# Nanobody designs against a Flavobacterium lipocalin-like protein

The target is a lipocalin-like domain-containing protein from Flavobacterium: MKKLITPFALLALFLATGCSKDSNAAAINSIQGRWKLVNVSGTFAGINNNFTPGTIVWDFNPITQTVTVVNNNPDPNKWDVLETGVYNYQLVNNPEMPCNESLEINGSSYGCFSISNNSLIIDQSVADGFFITLKQ

The starting nanobody, numbered sequentially along its chain, is: QVQLVESGGGMVQPGGSLRLSCAASGFIISLHSMSWVRRAPGKGPEWVSTIYPVGNETNYADSVKGRFTISRDNAKNTLYLQMNSLKPEDTALYYCAALEMRKLNIHWGQGTQVTVSS

Computed backbone of the complex, before any changes:
Amino acid sequence: MKKLITPFALLALFLATGCSKDSNAAAINSIQGRWKLVNVSGTFAGINNNFTPGTIVWDFNPITQTVTVVNNNPDPNKWDVLETGVYNYQLVNNPEMPCNESLEINGSSYGCFSISNNSLIIDQSVADGFFITLKQ
Amino acid sequence: QVQLVESGGGMVQPGGSLRLSCAASGFIISLHSMSWVRRAPGKGPEWVSTIYPVGNETNYADSVKGRFTISRDNAKNTLYLQMNSLKPEDTALYYCAALEMRKLNIHWGQGTQVTVSS
């Protein structure tokens, strides 16, 4: 069963013409900063791993195009995506692909992503993969 | 270099059938979860079906159960989707996808168009 991802950017209405509500630009600008991994789930594997916010932190720096991961998860039975480290990332925009924008980390395509209400969702469920939730 | 190339799309009347193919190169499909994904006009991507690497287990979206059959031919490194009893709501661009679980990596094809109209 597929979870629907609703990528909503807060609509900031400005009186000046030319203020962009481009969802691609909003997503790029919104990914910056610290995100706390809270859940990893996967339908085929039956995985539903919850993490205390702050135990695992992903910090996206768009100037260097890196994500710094600090992973203090003490439980080896809870698969947690990435070890502590610094990884290159890219946001790939290809409108001919299934999603508007996808996240690559060290050359691996992690799938569709969306940002809404202080949540970052990395969603492979469209290919029956993992569903990864991070909170600001 | 990994490549997935879909074919077999086209126009068909309601109640008709089509068989989609996805030829893979650069990797061995029997070692991956292989999926069909569709994107209808004005909608986001929708999972259709998956065939798993072990045991050839399959799974389907409720909307296609009983009408669609996913399969693969490991000797030809090719994934298939047999689509029967097609409905106008099946109209979409159909993509094949490979999930490399150990690396959290998704490979996509370019898609093949299926149009169901009277």
């Amino acid at each position: 069963m597929k979870k629907l991802i609703t990528p909503f950017a807060l609509l900031a209405l400005f009186l000046a013409t030319g203020c962009s509500k481009d969802s691609n630009a909003a997503a790029i600008n919104s990914i910056q900063g610290r995100w706390k991994l809270v859940n990893v789930s996967g339908t085929f594997a039956g995985i539903n791993n919850n993490f205390t916010p702050g135990t695992i932190v992903w910090d996206f720096n768009p100037i260097t195009q890196t994500v710094t991961v600090v992973n203090n998860n003490p439980d080896p039975n809870k698969w947690d995506v990435l070890e502590t480290g610094v990884y290159n990332y890219q946001l790939v925009n290809n409108p001919e692909m299934p999603c508007n924008e996808s996240l690559e980390i060290n050359g691996s395509s992690y799938g569709c992503f969306s940002i809404s209400n202080n949540s970052l969702i990395i969603d492979q469920s469209v290919a029956d993969g993992f569903f990864i939730t991070l909170k600001q | 270099q990994v490549q997935l190339v879909e074919s077999g799309g086209g126009m068909v009347q309601p109640g008709g059938s089509l068989r989609l193919s996805c030829a893979a190169s650069g990797f061995i499909i029997s070692l991956h979860s292989m999926s069909w994904v569709r994107r209808a006009p004005g909608k986001g991507p929708e999972w259709v079906s998956t065939i798993y690497p072990v045991g050839n287990e399959t799974n389907y979206a409720d909307s296609v159960k009983g009408r669609f059959t996913i399969s693969r031919d490991n000797a030809k490194n090719t994934l298939y989707l047999q689509m029967n009893s097609l409905k106008p709501e099946d109209t979409a661009l159909y993509y094949c996808a490979a999930l490399e679980m150990r690396k959290l990596n998704i490979h996509w094809g370019q898609g093949t168009q299926v149009t169901v109209s009277s």

All structures and outcomes here come from computed predictions of the interface, and none from measurement.

## The CDR loops and target F44

Do S35E in the binder's CDR1 and T50R in its CDR2 raise, lower or preserve predicted binding? They lower it. Neither original residue touches the target consistently, and with both replaced the binder cannot be placed reliably. Two long, charged side chains may be hard to accommodate here. The starting design stays.

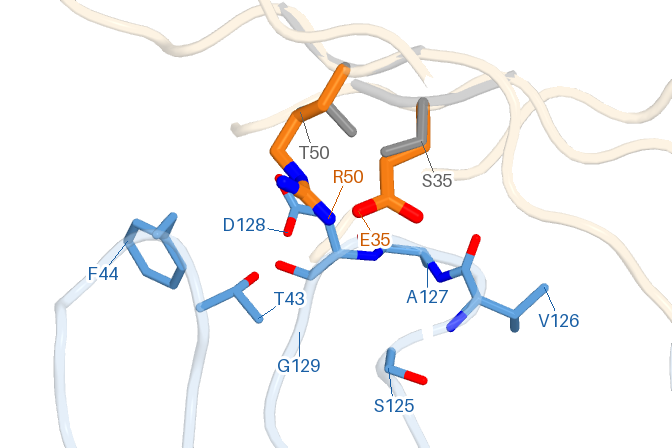
T50R and S35E laid onto the earlier pose near target F44, A127 and D128, with old side chains gray, new ones orange and target residues blue. Here and below, any dashes link polar atoms that lie close in one sampled model; some don't hold up in repeat predictions, and the text doesn't count them.

What happens to predicted binding with Y52N in CDR2 and N105S and I106Q in CDR3? It improves. The binder shifts, and all three positions gain steady contacts: N52 meets target F44, S105 meets target Y110, and Q106 lies against target Q124 while forming a backbone-to-backbone hydrogen bond with target S109. Binder V37 and W47 also reach target A127, and T50 reaches target F44. No single change can take the credit, and all three enter the best design so far.

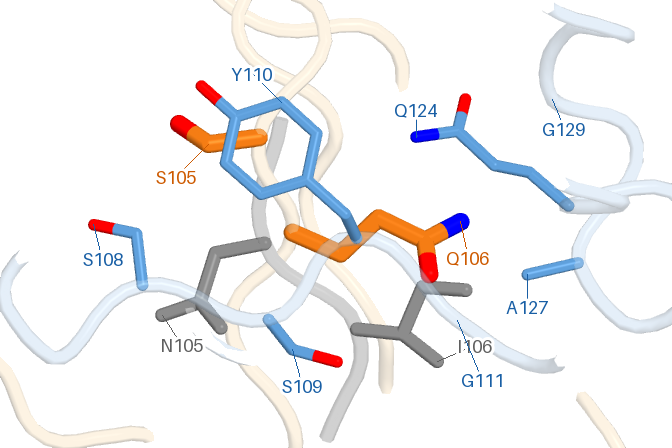
I106Q and N105S beside target S109, Y110 and Q124.

Would S33V in CDR1, E57L in CDR2 and R102Y in CDR3 make this binder bind any differently? Yes, it is predicted to bind more weakly. V33 settles against target F44, L57 keeps the glutamate's contact with that ring, and Y102 engages target I47 and W79. These fuller contacts do not explain the decline.

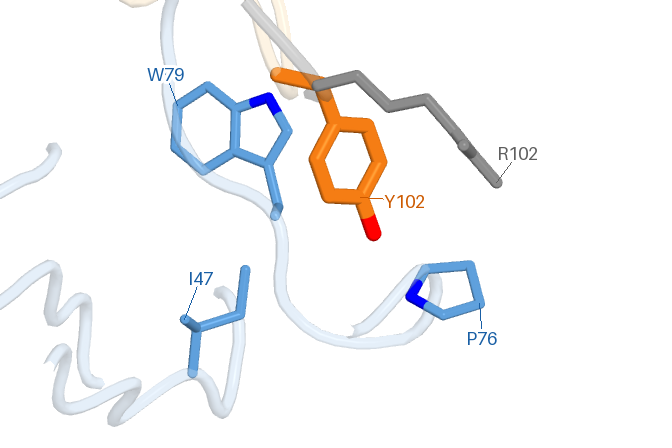
R102Y with target I47, P76 and W79.

Is modelled binding raised, lowered or preserved by N52S in CDR2 and M101I in CDR3? It is lowered. S52 still touches target F44, but where M101 spans target W79 and F130, isoleucine reaches only W79. The shorter, branched side chain may bridge these rings less well than flexible methionine.

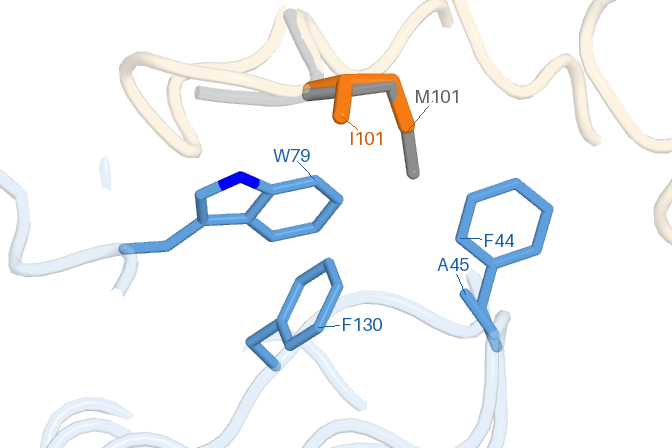
M101I among target F44, W79 and F130.

## Around target S109 and A127

How does binding respond to N59L in CDR2 with Q106H and H107Q in CDR3? It is predicted to get much weaker. In the best design so far, N59 touches target F44, Q106 holds target S109 and Q124, and H107 only grazes target S108. The variant has no dependable placement, so the responsible change is unclear.

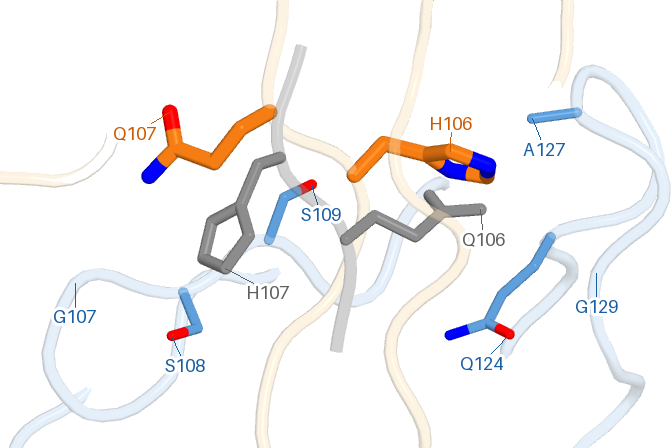
Q106H and H107Q laid onto the earlier pose by target S108, S109 and Q124.

Would the nanobody bind differently with S35N in CDR1 and T58I in CDR2? Yes, far more weakly in the prediction, which settles on no clear arrangement. Binder S35 sits against target A127 and hydrogen-bonds to its backbone, whereas T58 merely brushes target F44. Crowding by the larger asparagine is plausible, though that change is not tested alone.

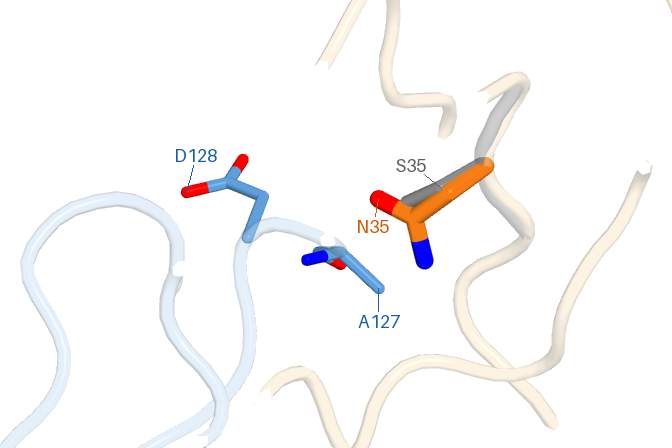
S35N laid onto the earlier pose next to target A127 and D128.

## CDR3 and target W79, V81 and Y110

Do the CDR3 changes L104P and Q106I raise, lower or preserve expected binding? They raise it. L104 rests on target F130 and I132, while proline nestles against target W79, V81 and Y110 and keeps the backbone hydrogen bond to target Q124. I106 retains the backbone pairing with target S109 and adds packing there. A rigid ring and a strand-favoring side chain may suit this stretch together.

Elsewhere, binder L99 meets target F44 as T50, N52 and N59 leave it, and framework Y95 engages target E96 and P98. Both changes are carried forward.

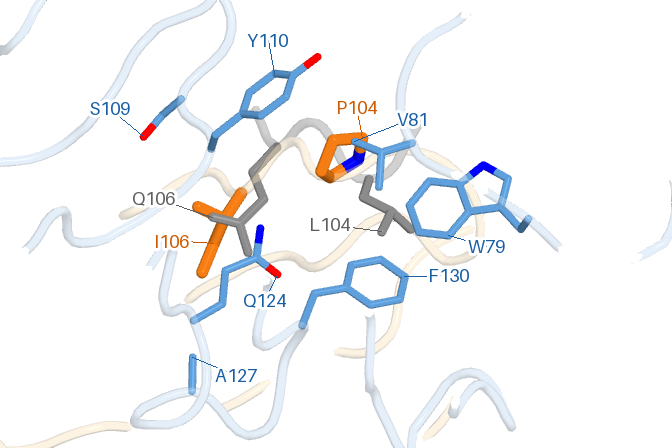
L104P and Q106I with target W79, V81, S109, Y110 and Q124.

What if the best design so far takes P104L and I106T? Predicted binding gets weaker. Leucine keeps target W79 and V81 but trades target Y110 for F130. Threonine preserves the backbone bond to target S109 yet loses the packing against S109 and Q124, suggesting that the side chain matters too. Binder Y95 also lets go of target E96 and P98.

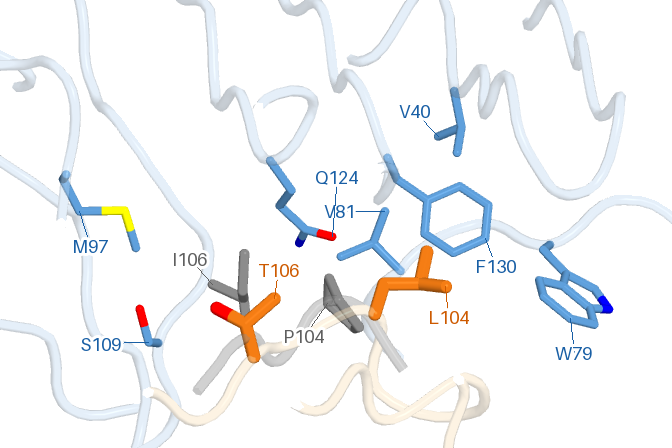
P104L and I106T near target W79, V81, S109, Q124 and F130.

Would R102V and P104E in CDR3 alter how tightly the binder holds? Yes, it is expected to hold less tightly. Valine gives up R102's packing and backbone hydrogen bond with target W79. E104 gains a hydrogen bond to the backbone of target V81, but loses target Y110 and puts a charge among hydrophobic residues, which may be costly.

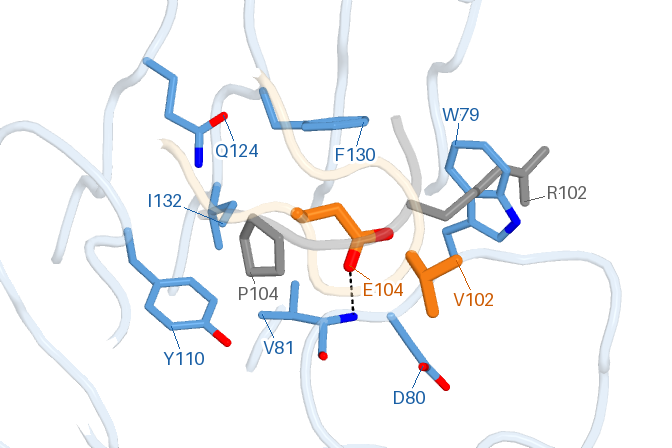
P104E and R102V beside target W79, V81, Y110 and F130.

Do E100D and S105P in CDR3 strengthen, weaken or preserve computed binding? They weaken it. Position 100 hardly meets the target with either acid. P105 makes closer contact than serine, against target S108 and Y110, while binder L99 loses target G129. The contacts offer no clear explanation, although a second consecutive proline could overconstrain the loop.

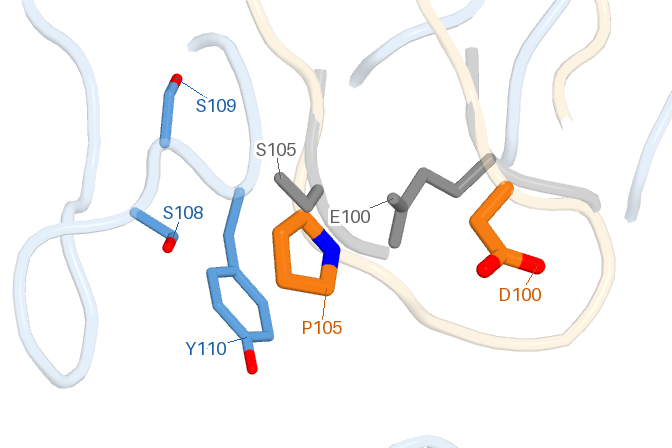
S105P and E100D with target S108, S109 and Y110.

## CDR1, CDR3 and the target's F44 and A127 region

What becomes of binding with S35Y in CDR1 and P104Q in CDR3? It is predicted to fall sharply, and no reliable complex emerges. Tyrosine may be too bulky for serine's place against target A127, while glutamine removes the ring that sits among target W79, V81 and Y110. Either could be responsible.

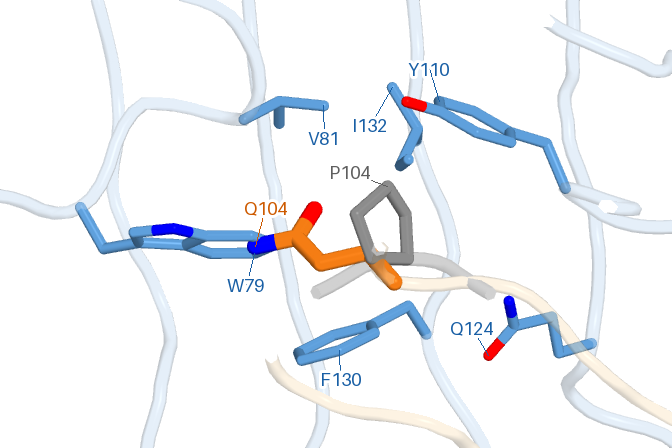
P104Q laid onto the earlier pose among target W79, V81 and Y110.

Would S33Y in CDR1 with E100L and S105T in CDR3 bind differently from the best design so far? Yes, much more weakly as modelled, with the binder's position left uncertain. S33 lies against target F44, whereas E100 and S105 only skim the target. A clash from the large tyrosine is one possible cause.

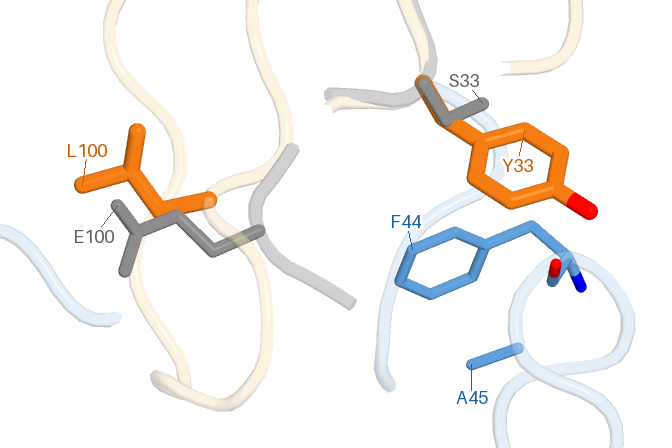
S33Y and E100L laid onto the earlier pose near target F44 and A45.

Do S35K in CDR1 and L99H and R102Y in CDR3 raise, lower or preserve predicted binding? They lower it greatly. K35 hydrogen-bonds to the target backbone at A127 and D128, and Y102 adds target I47. However, H99 exchanges leucine's contacts with target A127 and G129 for F130, and binder positions 35 and 47 also stop packing against A127. The new contacts may not make up for a looser fit around this alanine.

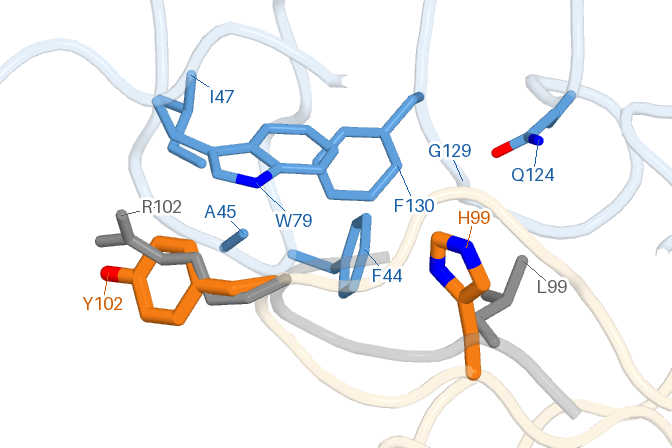
L99H and R102Y with target F44, I47, W79, G129 and F130.

What happens if CDR3 takes E100D, M101L and P104L? Very little: predicted binding is roughly unchanged. D100 has no lasting contact, position 101 moves from target F44 and A45 to F130, and position 104 leaves target W79, V81 and Y110 for F130 as well. This patch seems to accept more than one hydrophobic arrangement. The best design so far stays as it is.

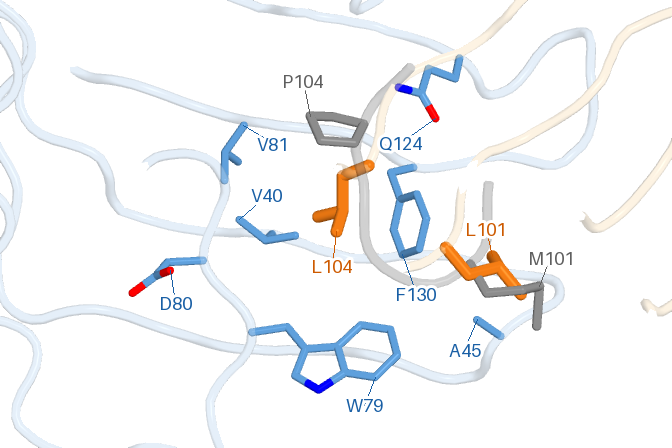
P104L and M101L near target A45, W79, V81 and F130.

Would L99I and I106Q in CDR3 make a difference to binding? Yes, it is computed to be far weaker. I99 keeps target A127 and G129 but loses target F44, and binder Y95 loses target P98. Q106 has the same partners as isoleucine. Leucine's shape may matter at 99, but the polar change at 106 could also contribute.

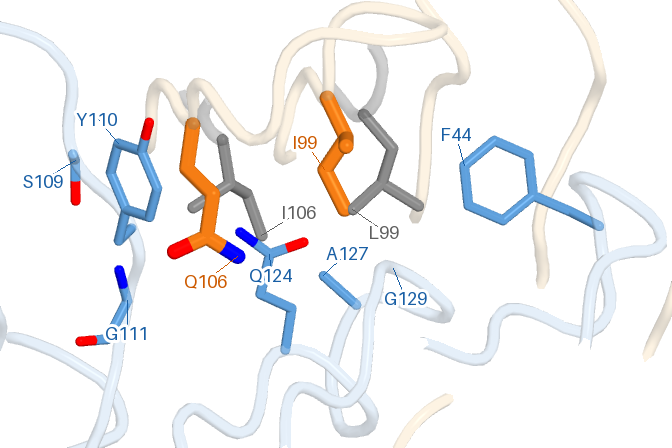
I106Q and L99I beside target F44, S109, Q124, A127 and G129.

Does expected binding rise, fall or hold with L99D, R102Y and I106L in CDR3? It falls steeply, and the binder finds no convincing position. Aspartate would put a charge where L99 covers target F44, A127 and G129, close to the acidic target D128. That looks unfavorable, though its effect cannot be separated from the changes facing target W79 and S109.

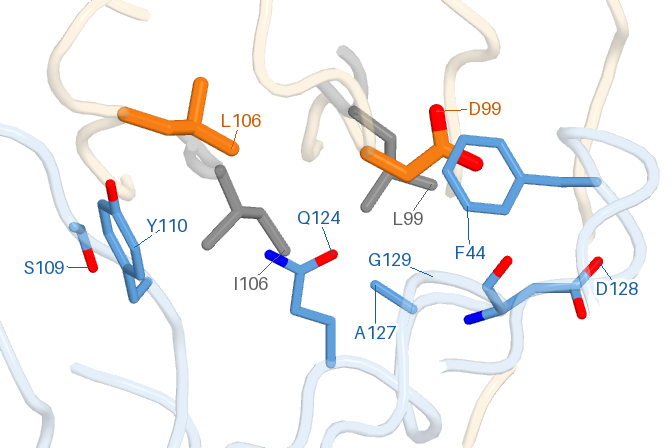
L99D and I106L laid onto the earlier pose by target F44, S109, A127 and D128.

How does binding fare with S33Q in CDR1 and P104D in CDR3? It becomes much weaker in the prediction. Q33 keeps target F44 and adds a hydrogen bond to the backbone of target D128. But D104 loses target W79 and Y110, and binder L99 and M101 come away from target F44. As with glutamate, an acid at 104 may be a poor match for its nonpolar neighbors.

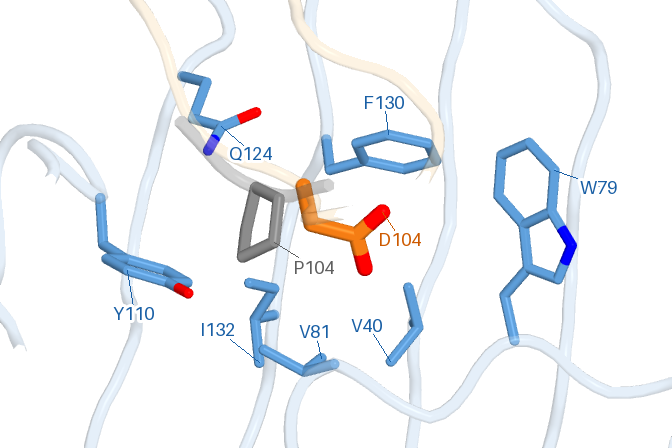
P104D among target W79, V81, Y110 and F130.

## The target strand at S108 and S109

Would K103R and S105N in CDR3 leave the nanobody binding any differently? Yes, it is predicted to bind more strongly. Both old residues touch the target only lightly. R103 now hydrogen-bonds to target S108, while N105 rests against that serine and bonds to the backbone of target S109. These polar contacts along the strand may outweigh the loss of P104's backbone bond to target Q124. Both changes are kept.

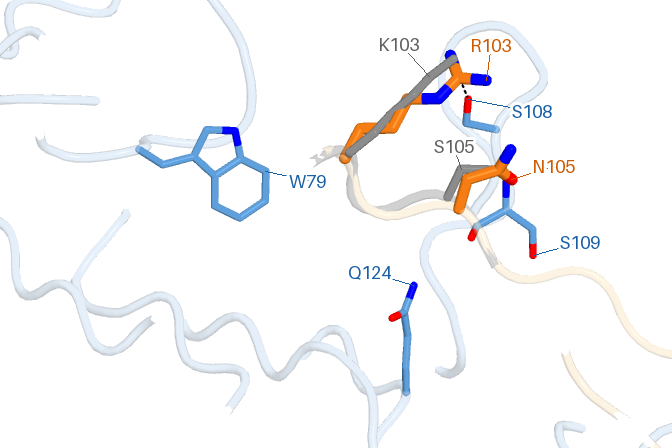
S105N and K103R with target W79, S108, S109 and Q124.

## The whole interface

This last design is the best overall, with far better predicted binding than the start. It differs by Y52N, K103R and L104P, since positions 105 and 106 have returned to their starting residues.

Its sequence is: QVQLVESGGGMVQPGGSLRLSCAASGFIISLHSMSWVRRAPGKGPEWVSTINPVGNETNYADSVKGRFTISRDNAKNTLYLQMNSLKPEDTALYYCAALEMRRPNIHWGQGTQVTVSS

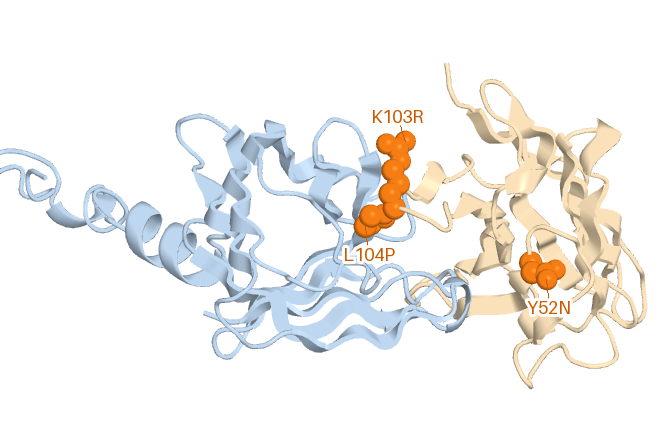
The final complex, with the target pale blue, the binder pale orange and the side chains changed by Y52N, K103R and L104P as orange spheres.

What does this target want from a binder? The predictions favor a CDR3 that combines hydrophobic packing with hydrogen bonds along a strand. Binder L99 and M101 cover target F44, and P104 fits among target W79, V81, Y110 and I132, although leucines at 101 and 104 do about as well in one combination. I106 pairs with the backbone of target S109, while R103 and N105 supply polar partners for target S108 and S109.

They also favor small residues in CDR1, with S33 against target F44 and S35 against target A127. Binder T50 hydrogen-bonds to target D128, and framework residues V37, R39, P45, W47, Y95 and W108 hold the target loops around P98 and A127, though no design varies those framework positions.

The predictions disfavor larger side chains at binder positions 33 and 35, replacements for L99, and acidic or amide side chains at 104. Each of these is tested only alongside other changes, so they are patterns to weigh rather than isolated effects.